# Editing an antibody Fv against Cyclin-J

The target was the cyclin N-terminal domain of human Cyclin-J: DIHQALRYKELKLPSYKGQSPQLSLRRYFADLIAIVSNRFTLCPSARHLAVYLLDLFMDRYDISIQQLHLVALSCLLLASKFEEKEDSVPKLEQLNSLGCMTNMNLVLTKQNLLHMELLLLETFQWNLC

The starting Fv, numbered sequentially along each chain, was: VH: EVQLVQSGAEVKKPGSSVKVSCKASGGTFSKSSISWVRQAPGQGLEWMGGIILLYKTPNYAQKFQGRVTITADESTSTAYMELSSLRSEDTAVYYCARRLIEGGRVEFSWGQGTLVTVSS VL: NFMLTQPHSVSESPGKTVTISCTRSSGSIRGSPVYWYQQRPGSAPTTVIYRGDERPSGVPDRFSGSIDSSSNSASLTISGLKTEDEADYYCQSYDFDAAGYVFGGGTKLTVL

A model of the two together, with the target as the first chain:
């Protein structure tokens, strides 16, 4: 069960070390996930999982700041699909209507979401307990 | 073990459509994504589109938007790619490729290919 | 939109090691995962590397993948070359701006 595997690998929350620009980016996007999670009334486990997925992705890939908005929302969407009932999962159009997305003229496409979800699921499958 | 078996070769006239099937075996069908890739004679590989079966959401390369339709039938574990308004440059071998994410692993498989020849 | 550039052909003797490069034209090679495919003459492709350096089950460990940020390229390395390795090899990555996958042009490996 992918949910249990993630639990056993226990998420490390970002901690401030004072010197790294990457640490500031992780904090910003972790905060974005928390704000959006709260707006959609997602359970704490969905938010926790989304932050873990974000950290996993950022450790491996060099993504522009604009595209990290897409990654963070993809992580949240995927996490909500595992932690919430289907009717409680945010819809793609709802995520694209967020102020951070419209103000930056960003759109999370189904194709980019598809790519992100497959990549994240691939990464989980090698963390078996 | 994961296998993909595609429908047989077809000869088509310009302006017509072709629908290629890709039957999957092994693993849970819905835990897959299926991609369609074509290869013109003597040329390289070209991505056409795909579908995430968990979400039943197709996506298409911009070049083929409007001409390609990708669908799947869970009851028969079969994915389909239909290409319309065929032209001679659509002559190619069409492959399906599966990415199965199940049981703590990712498994990759490719169909044997379907030759589609477009000639008058 | 970016392109992936591969050498047109490479050759090497059995038992030796060959490296096939895949250079990304814009944006970082580390910005998306890289996949490698082998296609023997007359056959369908097979996946030999995914996520830059991972091997699917059944792929010999003499196939390895790597990423080099300084040259903005991915590489497929095949050690202990066998005549059965003679094939076309393609790299692939995802283009977020085009919202689609991009293949390299392919490299013909000849084992002499």
């Amino acid at each position: 069960d992918i949910h249990q595997a993630l639990r056993y690998k226990e998420l490390k929350l970002p901690s401030y070390k004072g010197q790294s620009p990457q640490l500031s980016l992780r904090r910003y996007f972790a905060d974005l996930i928390a704000i959006v999670s709260n707006r959609f009334t997602l359970c704490p486990s969905a938010r926790h999982l989304a932050v873990y997925l974000l950290d996993l992705f950022m450790d491996r890939y060099d993504i522009s700041i604009q595209q990290l908005h897409l990654v963070a929302l993809s992580c949240l969407l995927l996490a909500s699909k595992f932690e919430e009932k289907e009717d409680s999962v945010p819809k793609l159009e709802q995520l694209n209507s967020l102020g951070c997305m419209t103000n930056m003229n960003l759109v999370l496409t189904k194709q980019n979401l598809l790519h992100m979800e497959l990549l994240l699921l691939e990464t989980f499958q090698w963390n078996l307990c | 073990e994961v296998q993909l078996v595609q429908s047989g070769a077809e000869v088509k006239k310009p302006g017509s459509s072709v629908k290629v099937s890709c039957k999957a075996s092994g693993g849970t069908f819905s835990k897959s994504s299926i991609s369609w890739v074509r290869q013109a004679p003597g040329q390289g590989l070209e991505w056409m589109g795909g579908i995430i079966l968990l979400y039943k959401t197709p996506n298409y390369a911009q070049k083929f938007q409007g001409r390609v339709t990708i669908t799947a039938d869970e009851s028969t574990s079969t994915a389909y790619m239909e290409l319309s308004s065929l032209r001679s440059e659509d002559t190619a071998v069409y492959y399906c490729a599966r990415r199965l994410i199940e049981g703590g692993r990712v498994e990759f498989s490719w169909g044997q290919g379907t030759l589609v020849t477009v000639s008058s | 939109n970016f392109m992936l550039t591969q050498p047109h052909s490479v050759s090497e003797s059995p038992g030796k090691t060959v490296t096939i490069s895949c250079t990304r034209s814009s944006g970082s090679i580390r910005g998306s995962p890289v996949y490698w495919y082998q296609q023997r003459p007359g056959s369908a492709p097979t996946t030999v590397i995914y996520r830059g350096d991972e091997r699917p089950s059944g792929v010999p460990d003499r196939f390895s993948g790597s990423i080099d940020s300084s040259s903005n390229s991915a590489s497929l390395t095949i050690s202990g070359l066998k005549t059965e390795d003679e094939a076309d090899y393609y790299c692939q990555s995802y283009d977020f701006d085009a919202a689609g996958y991009v293949f390299g042009g392919g490299t013909k490996l000849t084992v002499l």

All structures and effects on binding described here were predicted by computation, not measured at the bench.

## 1. Light-chain R30->G

Light-chain R30->G, in CDR-L1, left predicted affinity about the same. The arginine had rested against target D62 and shared a backbone-to-backbone hydrogen bond with it. Glycine lost the packing but kept the bond, which suggested that the main chain mattered more than the side chain here. The starting design remained the running best.

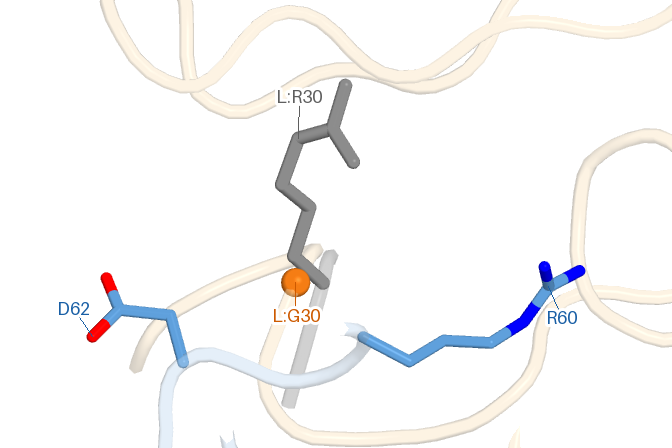
Light-chain R30->G beside target R60 and D62, with the old side chain gray, the new one orange and target residues blue. Each close-up shows one of several predicted models, with close polar atoms joined by dashes; only those that persist from model to model count as bonds in the text.

## 2. Heavy-chain R105->T

The calculation was indifferent to heavy-chain R105->T in CDR-H3. Arginine and threonine both only grazed target Q125, so there was apparently little at this position to lose. The edit was not kept.

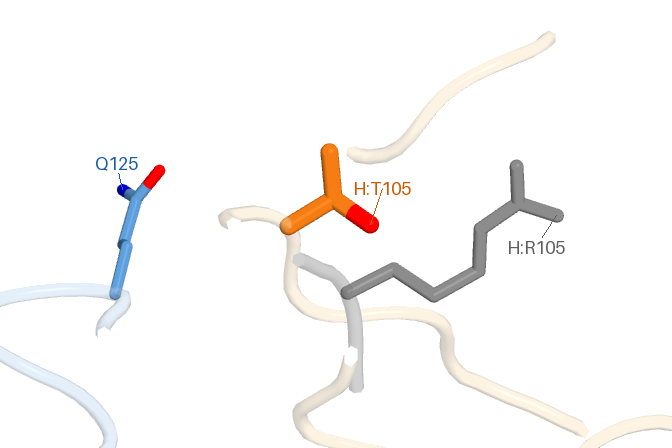
Heavy-chain R105->T near target Q125.

## 3. Heavy-chain Y55->W and T57->E, light-chain Y94->Q

This mutant combined heavy-chain Y55->W and T57->E with light-chain Y94->Q, and came out level in the prediction. The tryptophan kept the tyrosine's hydrogen bond to target E117 but not the one to K81, and both new heavy-chain residues reached target L114. The glutamine hydrogen-bonded to target H115, whereas its predecessor had bonded to N112. Elsewhere, heavy-chain R99 lost its salt bridge to target E122. Gains and losses may have cancelled, and the running best stood.

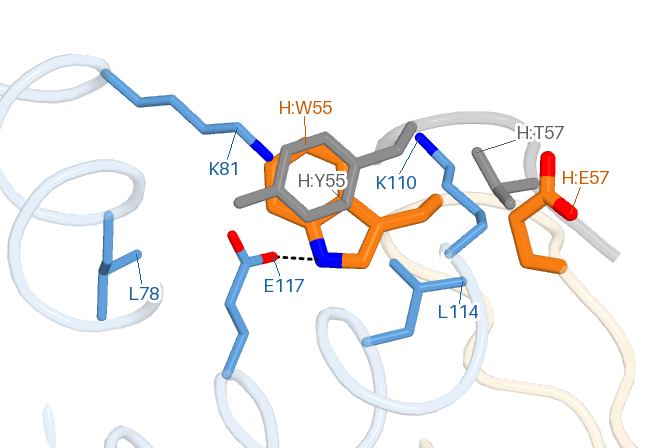
Heavy-chain Y55->W and T57->E among target L78, K81, K110, L114 and E117.

## 4. Heavy-chain T57->Y and R99->L, light-chain G31->N

With heavy-chain T57->Y and R99->L plus light-chain G31->N, the modelled interaction hardly changed in strength. The tyrosine extended the threonine's contact with target K110 to Q111 and L114. The leucine replaced a salt bridge to target E122 with nonpolar contact at L118, and the asparagine hydrogen-bonded to target Q67 and the D62 backbone. Heavy-chain Y55, however, stopped packing against target K81 and E117. None of the edits was carried forward.

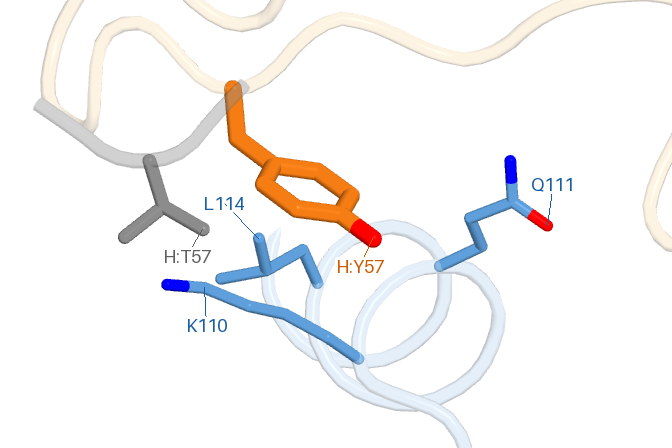
Heavy-chain T57->Y with target K110, Q111 and L114.

## 5. Light-chain F96->Y

Predicted affinity was higher with light-chain F96->Y in CDR-L3. The phenylalanine had lain against target Q67, N112, H115 and M116. Tyrosine lay against target I63, Q67 and M116, and preserved the backbone hydrogen bond to N112. A ring with a polar tip may suit this partly polar, partly greasy patch, although no new hydrogen bond accounted for the gain. This mutant became the running best.

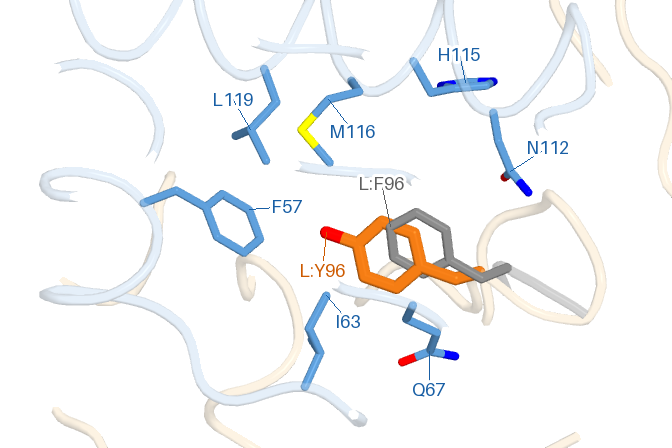
Light-chain F96->Y amid target residues including I63, Q67, N112, H115 and M116.

## 6. Heavy-chain L54->K and T57->S, light-chain A99->S

Heavy-chain L54->K and T57->S, together with light-chain A99->S, were neither favored nor disfavored by the calculation. The lysine formed a salt bridge with target E117 but also approached target K81, whose like charge may have offset the attraction. Heavy-chain S57 kept the contact with target K110 and lost L114. Light-chain S99 hydrogen-bonded to target T109 and N112, where alanine had made little contact. Such bonds compete with water and often yield little. The running best was unchanged.

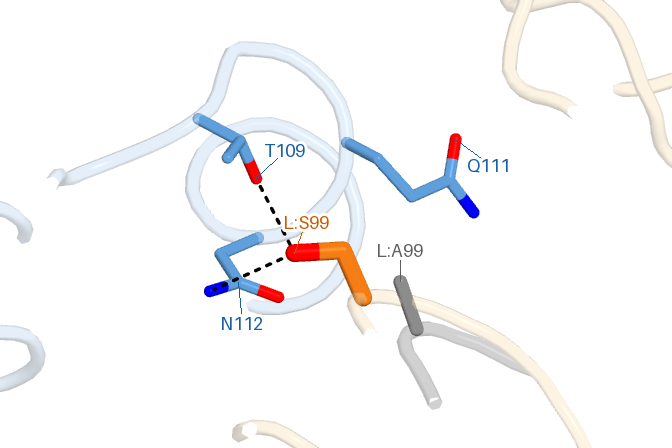
Light-chain A99->S beside target T109, Q111 and N112.

## 7. Heavy-chain E102->L

Heavy-chain E102->L made no appreciable difference to predicted affinity. This CDR-H3 glutamate had only brushed target N127, and the leucine only brushed target Q125. A hydrophobic side chain needs a surface to bury itself against, and this one seemed to find none. The edit was dropped.

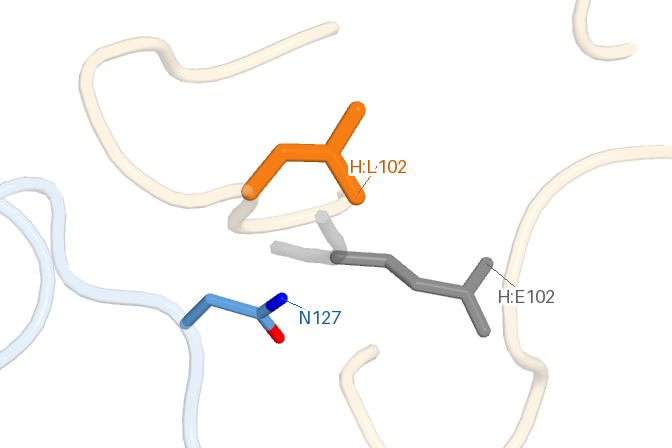
Heavy-chain E102->L near target N127.

## 8. Heavy-chain R99->I

Heavy-chain R99->I, in CDR-H3, probably weakened the modelled interaction. The arginine's salt bridge to target E122 gave way to a glancing contact, and heavy-chain Y55 lost its hold on target L114 and E117. The bridge alone was an incomplete explanation, since mutants 3 and 4 had lost it without a net penalty. Their other edits, or the leucine's contact with target L118 in mutant 4, may have compensated. Arginine stayed.

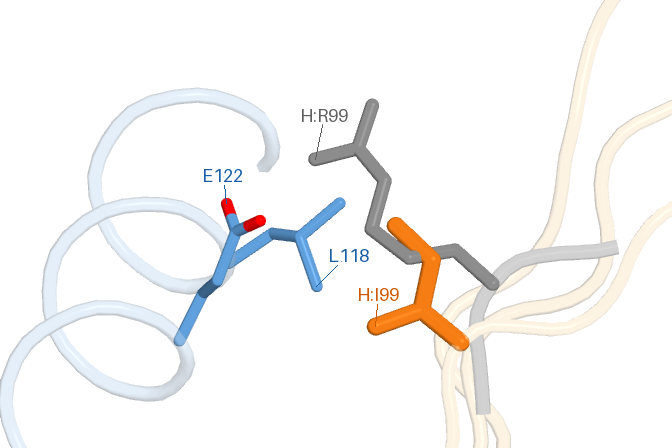
Heavy-chain R99->I with target L118 and E122.

## 9. Heavy-chain I101->F, light-chain P33->G and A99->G

The mutant carrying heavy-chain I101->F with light-chain P33->G and A99->G came out ahead in the prediction. In the running best, the CDR-H3 isoleucine had packed only against target E122, whereas phenylalanine also covered L118, L121 and L128. Light-chain G33 largely gave up the proline's contacts with target Y61 and L119, and light-chain position 99 stayed peripheral. Burying a ring among leucines was a plausible source of the gain, but this mutant could not separate the edits. All three entered the running best.

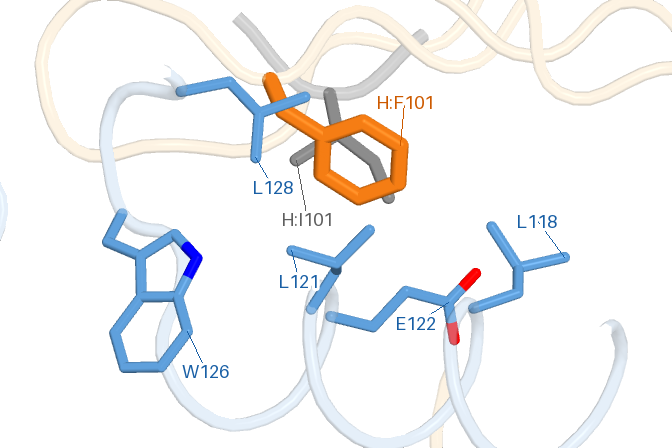
Heavy-chain I101->F among target L118, L121, E122, W126 and L128.

## 10. Light-chain D53->W

Predicted affinity was lower after light-chain D53->W in CDR-L2. The aspartate had formed a salt bridge with target R60. Tryptophan still leaned on that arginine but offered no countercharge, the likely reason for the loss. Across the interface, CDR-H3 gained contacts with target W126, while heavy-chain K31 lost its hydrogen bonds to target N127 and L128. Aspartate was retained.

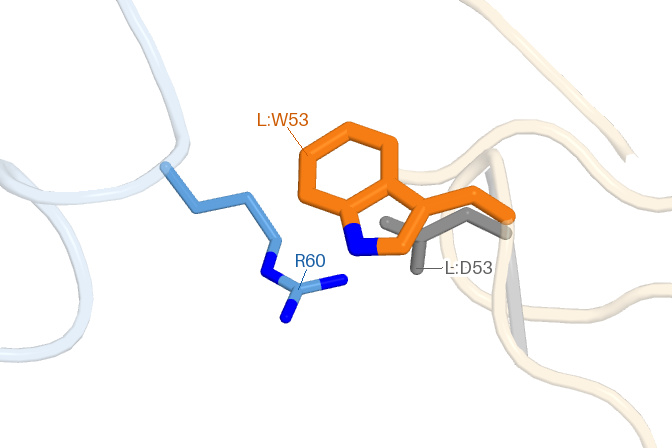
Light-chain D53->W beside target R60.

## 11. Heavy-chain F101->M and R105->Q, light-chain R30->V

Heavy-chain F101->M and R105->Q, made alongside light-chain R30->V, were strongly disfavored by the calculation. The Fv could no longer be placed reliably, so new contacts could not be read. Previously, heavy-chain F101 had covered the target's leucine patch, heavy-chain R105 had skimmed target Q125, and light-chain R30 had hydrogen-bonded to the target backbone at R60 and D62. Losing the ring was one possible cause, though no edit was isolated. The mutant was discarded.

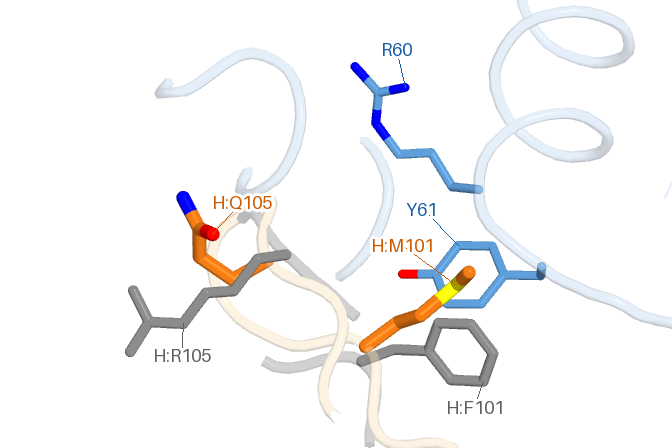
Heavy-chain F101->M and R105->Q with target R60 and Y61, the old binder superposed on the new pose.

## 12. Light-chain Y101->N

Light-chain Y101->N, in CDR-L3, roughly tied with the running best in the prediction. The tyrosine had both packed against and hydrogen-bonded to target H115, while asparagine made no consistent contact. Those interactions were apparently dispensable, or balanced by adjustments such as a new hydrogen bond from heavy-chain N59 to target Q111. Tyrosine stayed.

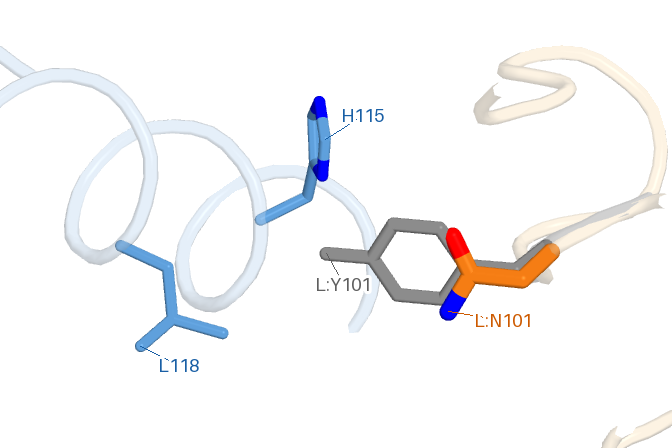
Light-chain Y101->N near target H115 and L118.

## 13. Heavy-chain S33->L and F101->M, light-chain S32->M

With heavy-chain S33->L and F101->M plus light-chain S32->M, the modelled interaction got much weaker. Heavy-chain L33, like the serine, scarcely reached target L118. Heavy-chain M101 held target L118 and E122 but let go of L121 and L128. Light-chain M32 exchanged a hydrogen bond to target H115 for packing against F57, Y61, M116 and L119. Poorer coverage of the leucine patch may have contributed, as may extra bulk at either serine position. The running best stood.

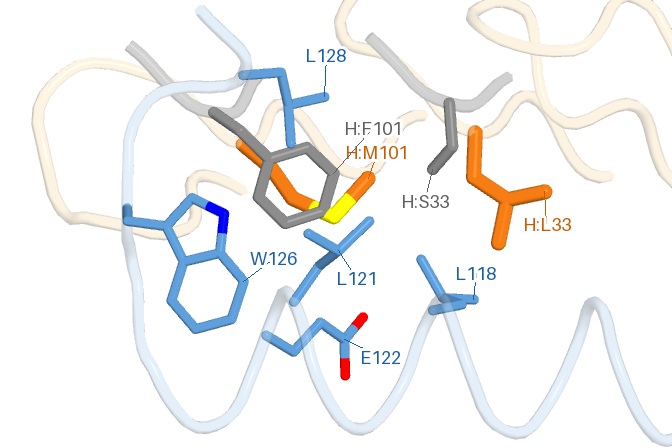
Heavy-chain F101->M and S33->L with target L118, L121, E122, W126 and L128.

## 14. Light-chain G31->E

Light-chain G31->E came out far behind in the prediction, with no trustworthy placement on the target. This CDR-L1 glycine had sat just at the edge of target F57, Y61, D62 and I63. Asparagine had been tolerated here in mutant 4, albeit with other edits and in an earlier design. That pointed to glutamate's length, or its charge beside target D62, more than to a strict need for glycine. The edit was not kept.

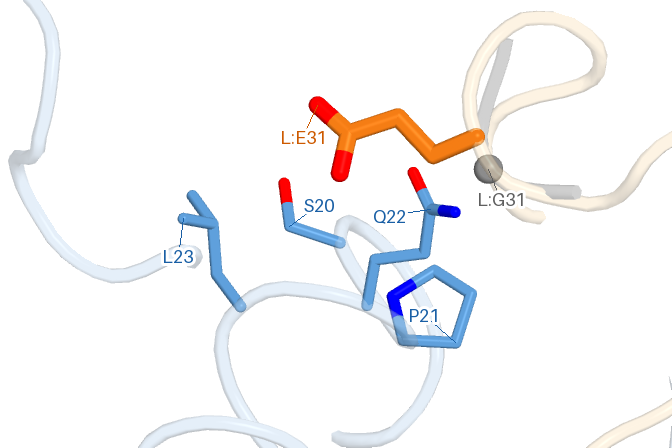
Light-chain G31->E with target S20, P21, Q22 and L23, the old binder overlaid on the new pose.

## 15. Heavy-chain K31->L

Heavy-chain K31->L, in CDR-H1, gave a much lower predicted affinity. The lysine had hydrogen-bonded to target N127 and the L128 backbone while lying against L128. Leucine's side chain cannot donate such bonds, so the edit plausibly removed an anchor on this target loop, though the mutant's pose was too uncertain to confirm it. Lysine was retained.

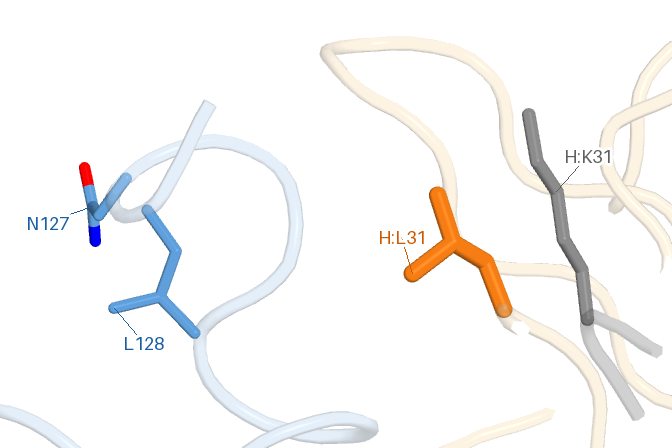
Heavy-chain K31->L beside target N127 and L128.

## 16. Heavy-chain N59->A

The calculation favored heavy-chain N59->A in CDR-H2. Asparagine had packed only against target Q111, yet the smaller alanine touched K110, Q111 and L114. Nearby, the heavy-chain Y60 backbone regained a hydrogen bond to target Q111, heavy-chain I52 reached target E117, and heavy-chain Y55 reached target L78. Trimming the polar side chain seemed to let the loop settle closer to the helix. This mutant became the running best.

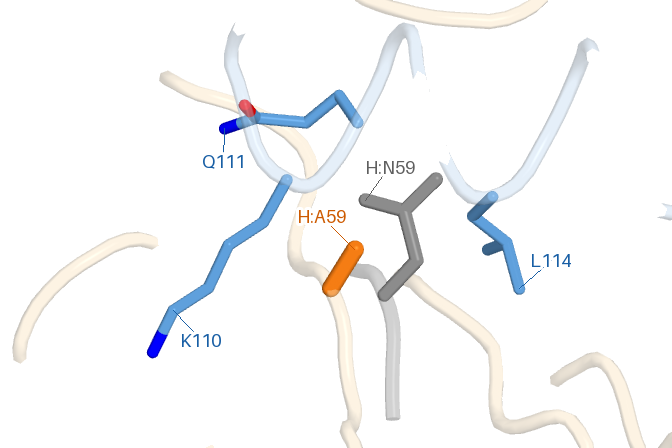
Heavy-chain N59->A with target K110, Q111 and L114.

## 17. Heavy-chain F101->I

Heavy-chain F101->I restored the starting residue, and the modelled interaction got weaker. Isoleucine touched target L121, E122 and Q125 but missed L118 and L128, which the ring had spanned. As a lone edit, this reversion showed that phenylalanine itself contributed to the predicted affinity, probably by bridging the leucines of the helix and the following loop. Phenylalanine stayed.

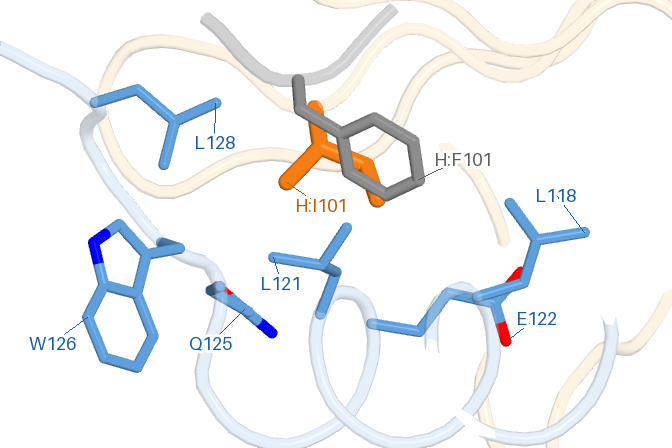
Heavy-chain F101->I among target L118, L121, E122, Q125, W126 and L128.

## 18. Heavy-chain F101->N, light-chain R30->Q and G99->N

When heavy-chain F101->N was combined with light-chain R30->Q and G99->N, predicted affinity fell steeply. No dependable pose emerged, leaving the new contacts unknown. The edits replaced both the ring on the target's leucines and the arginine bonded to the target backbone at R60 and D62. A small polar amide would be expected to suit those leucines poorly, but either light-chain edit could also have contributed. The running best was unchanged.

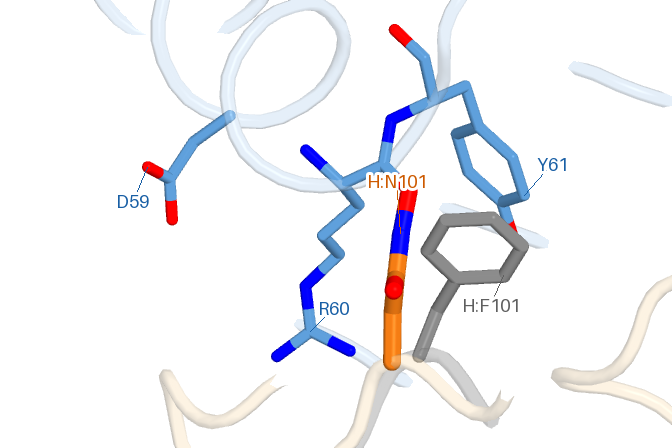
Heavy-chain F101->N with target D59, R60 and Y61, the old binder superposed on the new pose.

## The final design and what Cyclin-J wants

The overall best was mutant 16, which came out far ahead of the start in the prediction and had a confidently modelled interface. It carried heavy-chain N59->A and I101->F, and light-chain P33->G, F96->Y and A99->G.

Its sequence was: VH: EVQLVQSGAEVKKPGSSVKVSCKASGGTFSKSSISWVRQAPGQGLEWMGGIILLYKTPAYAQKFQGRVTITADESTSTAYMELSSLRSEDTAVYYCARRLFEGGRVEFSWGQGTLVTVSS VL: NFMLTQPHSVSESPGKTVTISCTRSSGSIRGSGVYWYQQRPGSAPTTVIYRGDERPSGVPDRFSGSIDSSSNSASLTISGLKTEDEADYYCQSYDYDAGGYVFGGGTKLTVL

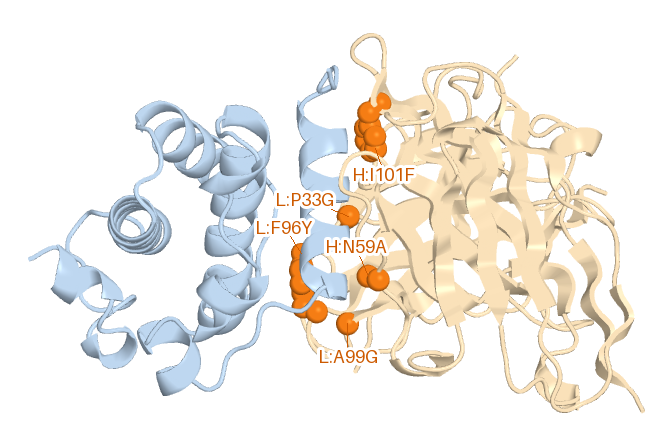
The whole final complex, with the target pale blue, the binder pale orange and side chains that differ from the start as orange spheres.

The predictions favored a binder fitted closely along the target helix from K110 to T123. They preferred an aromatic ring at heavy-chain 101 across target L118, L121 and L128, a small alanine at heavy-chain 59 against target K110, Q111 and L114, and tyrosine over phenylalanine at light-chain 96 by target I63, Q67 and M116. The glycines at light-chain 33 and 99 were never tested alone, so their value remained open.

Around that core, the predictions favored matched polar partners: lysine at heavy-chain 31 for the target L128 backbone, aspartate at light-chain 53 for target R60 and, less certainly, arginine at heavy-chain 99 for target E122. Single edits at heavy-chain 102 and 105 and light-chain 30 and 101 made little computed difference. The changes to avoid, by these calculations, were replacing those polar partners with hydrophobic residues, putting glutamate at light-chain 31 beside target D62, and taking the ring away from heavy-chain 101.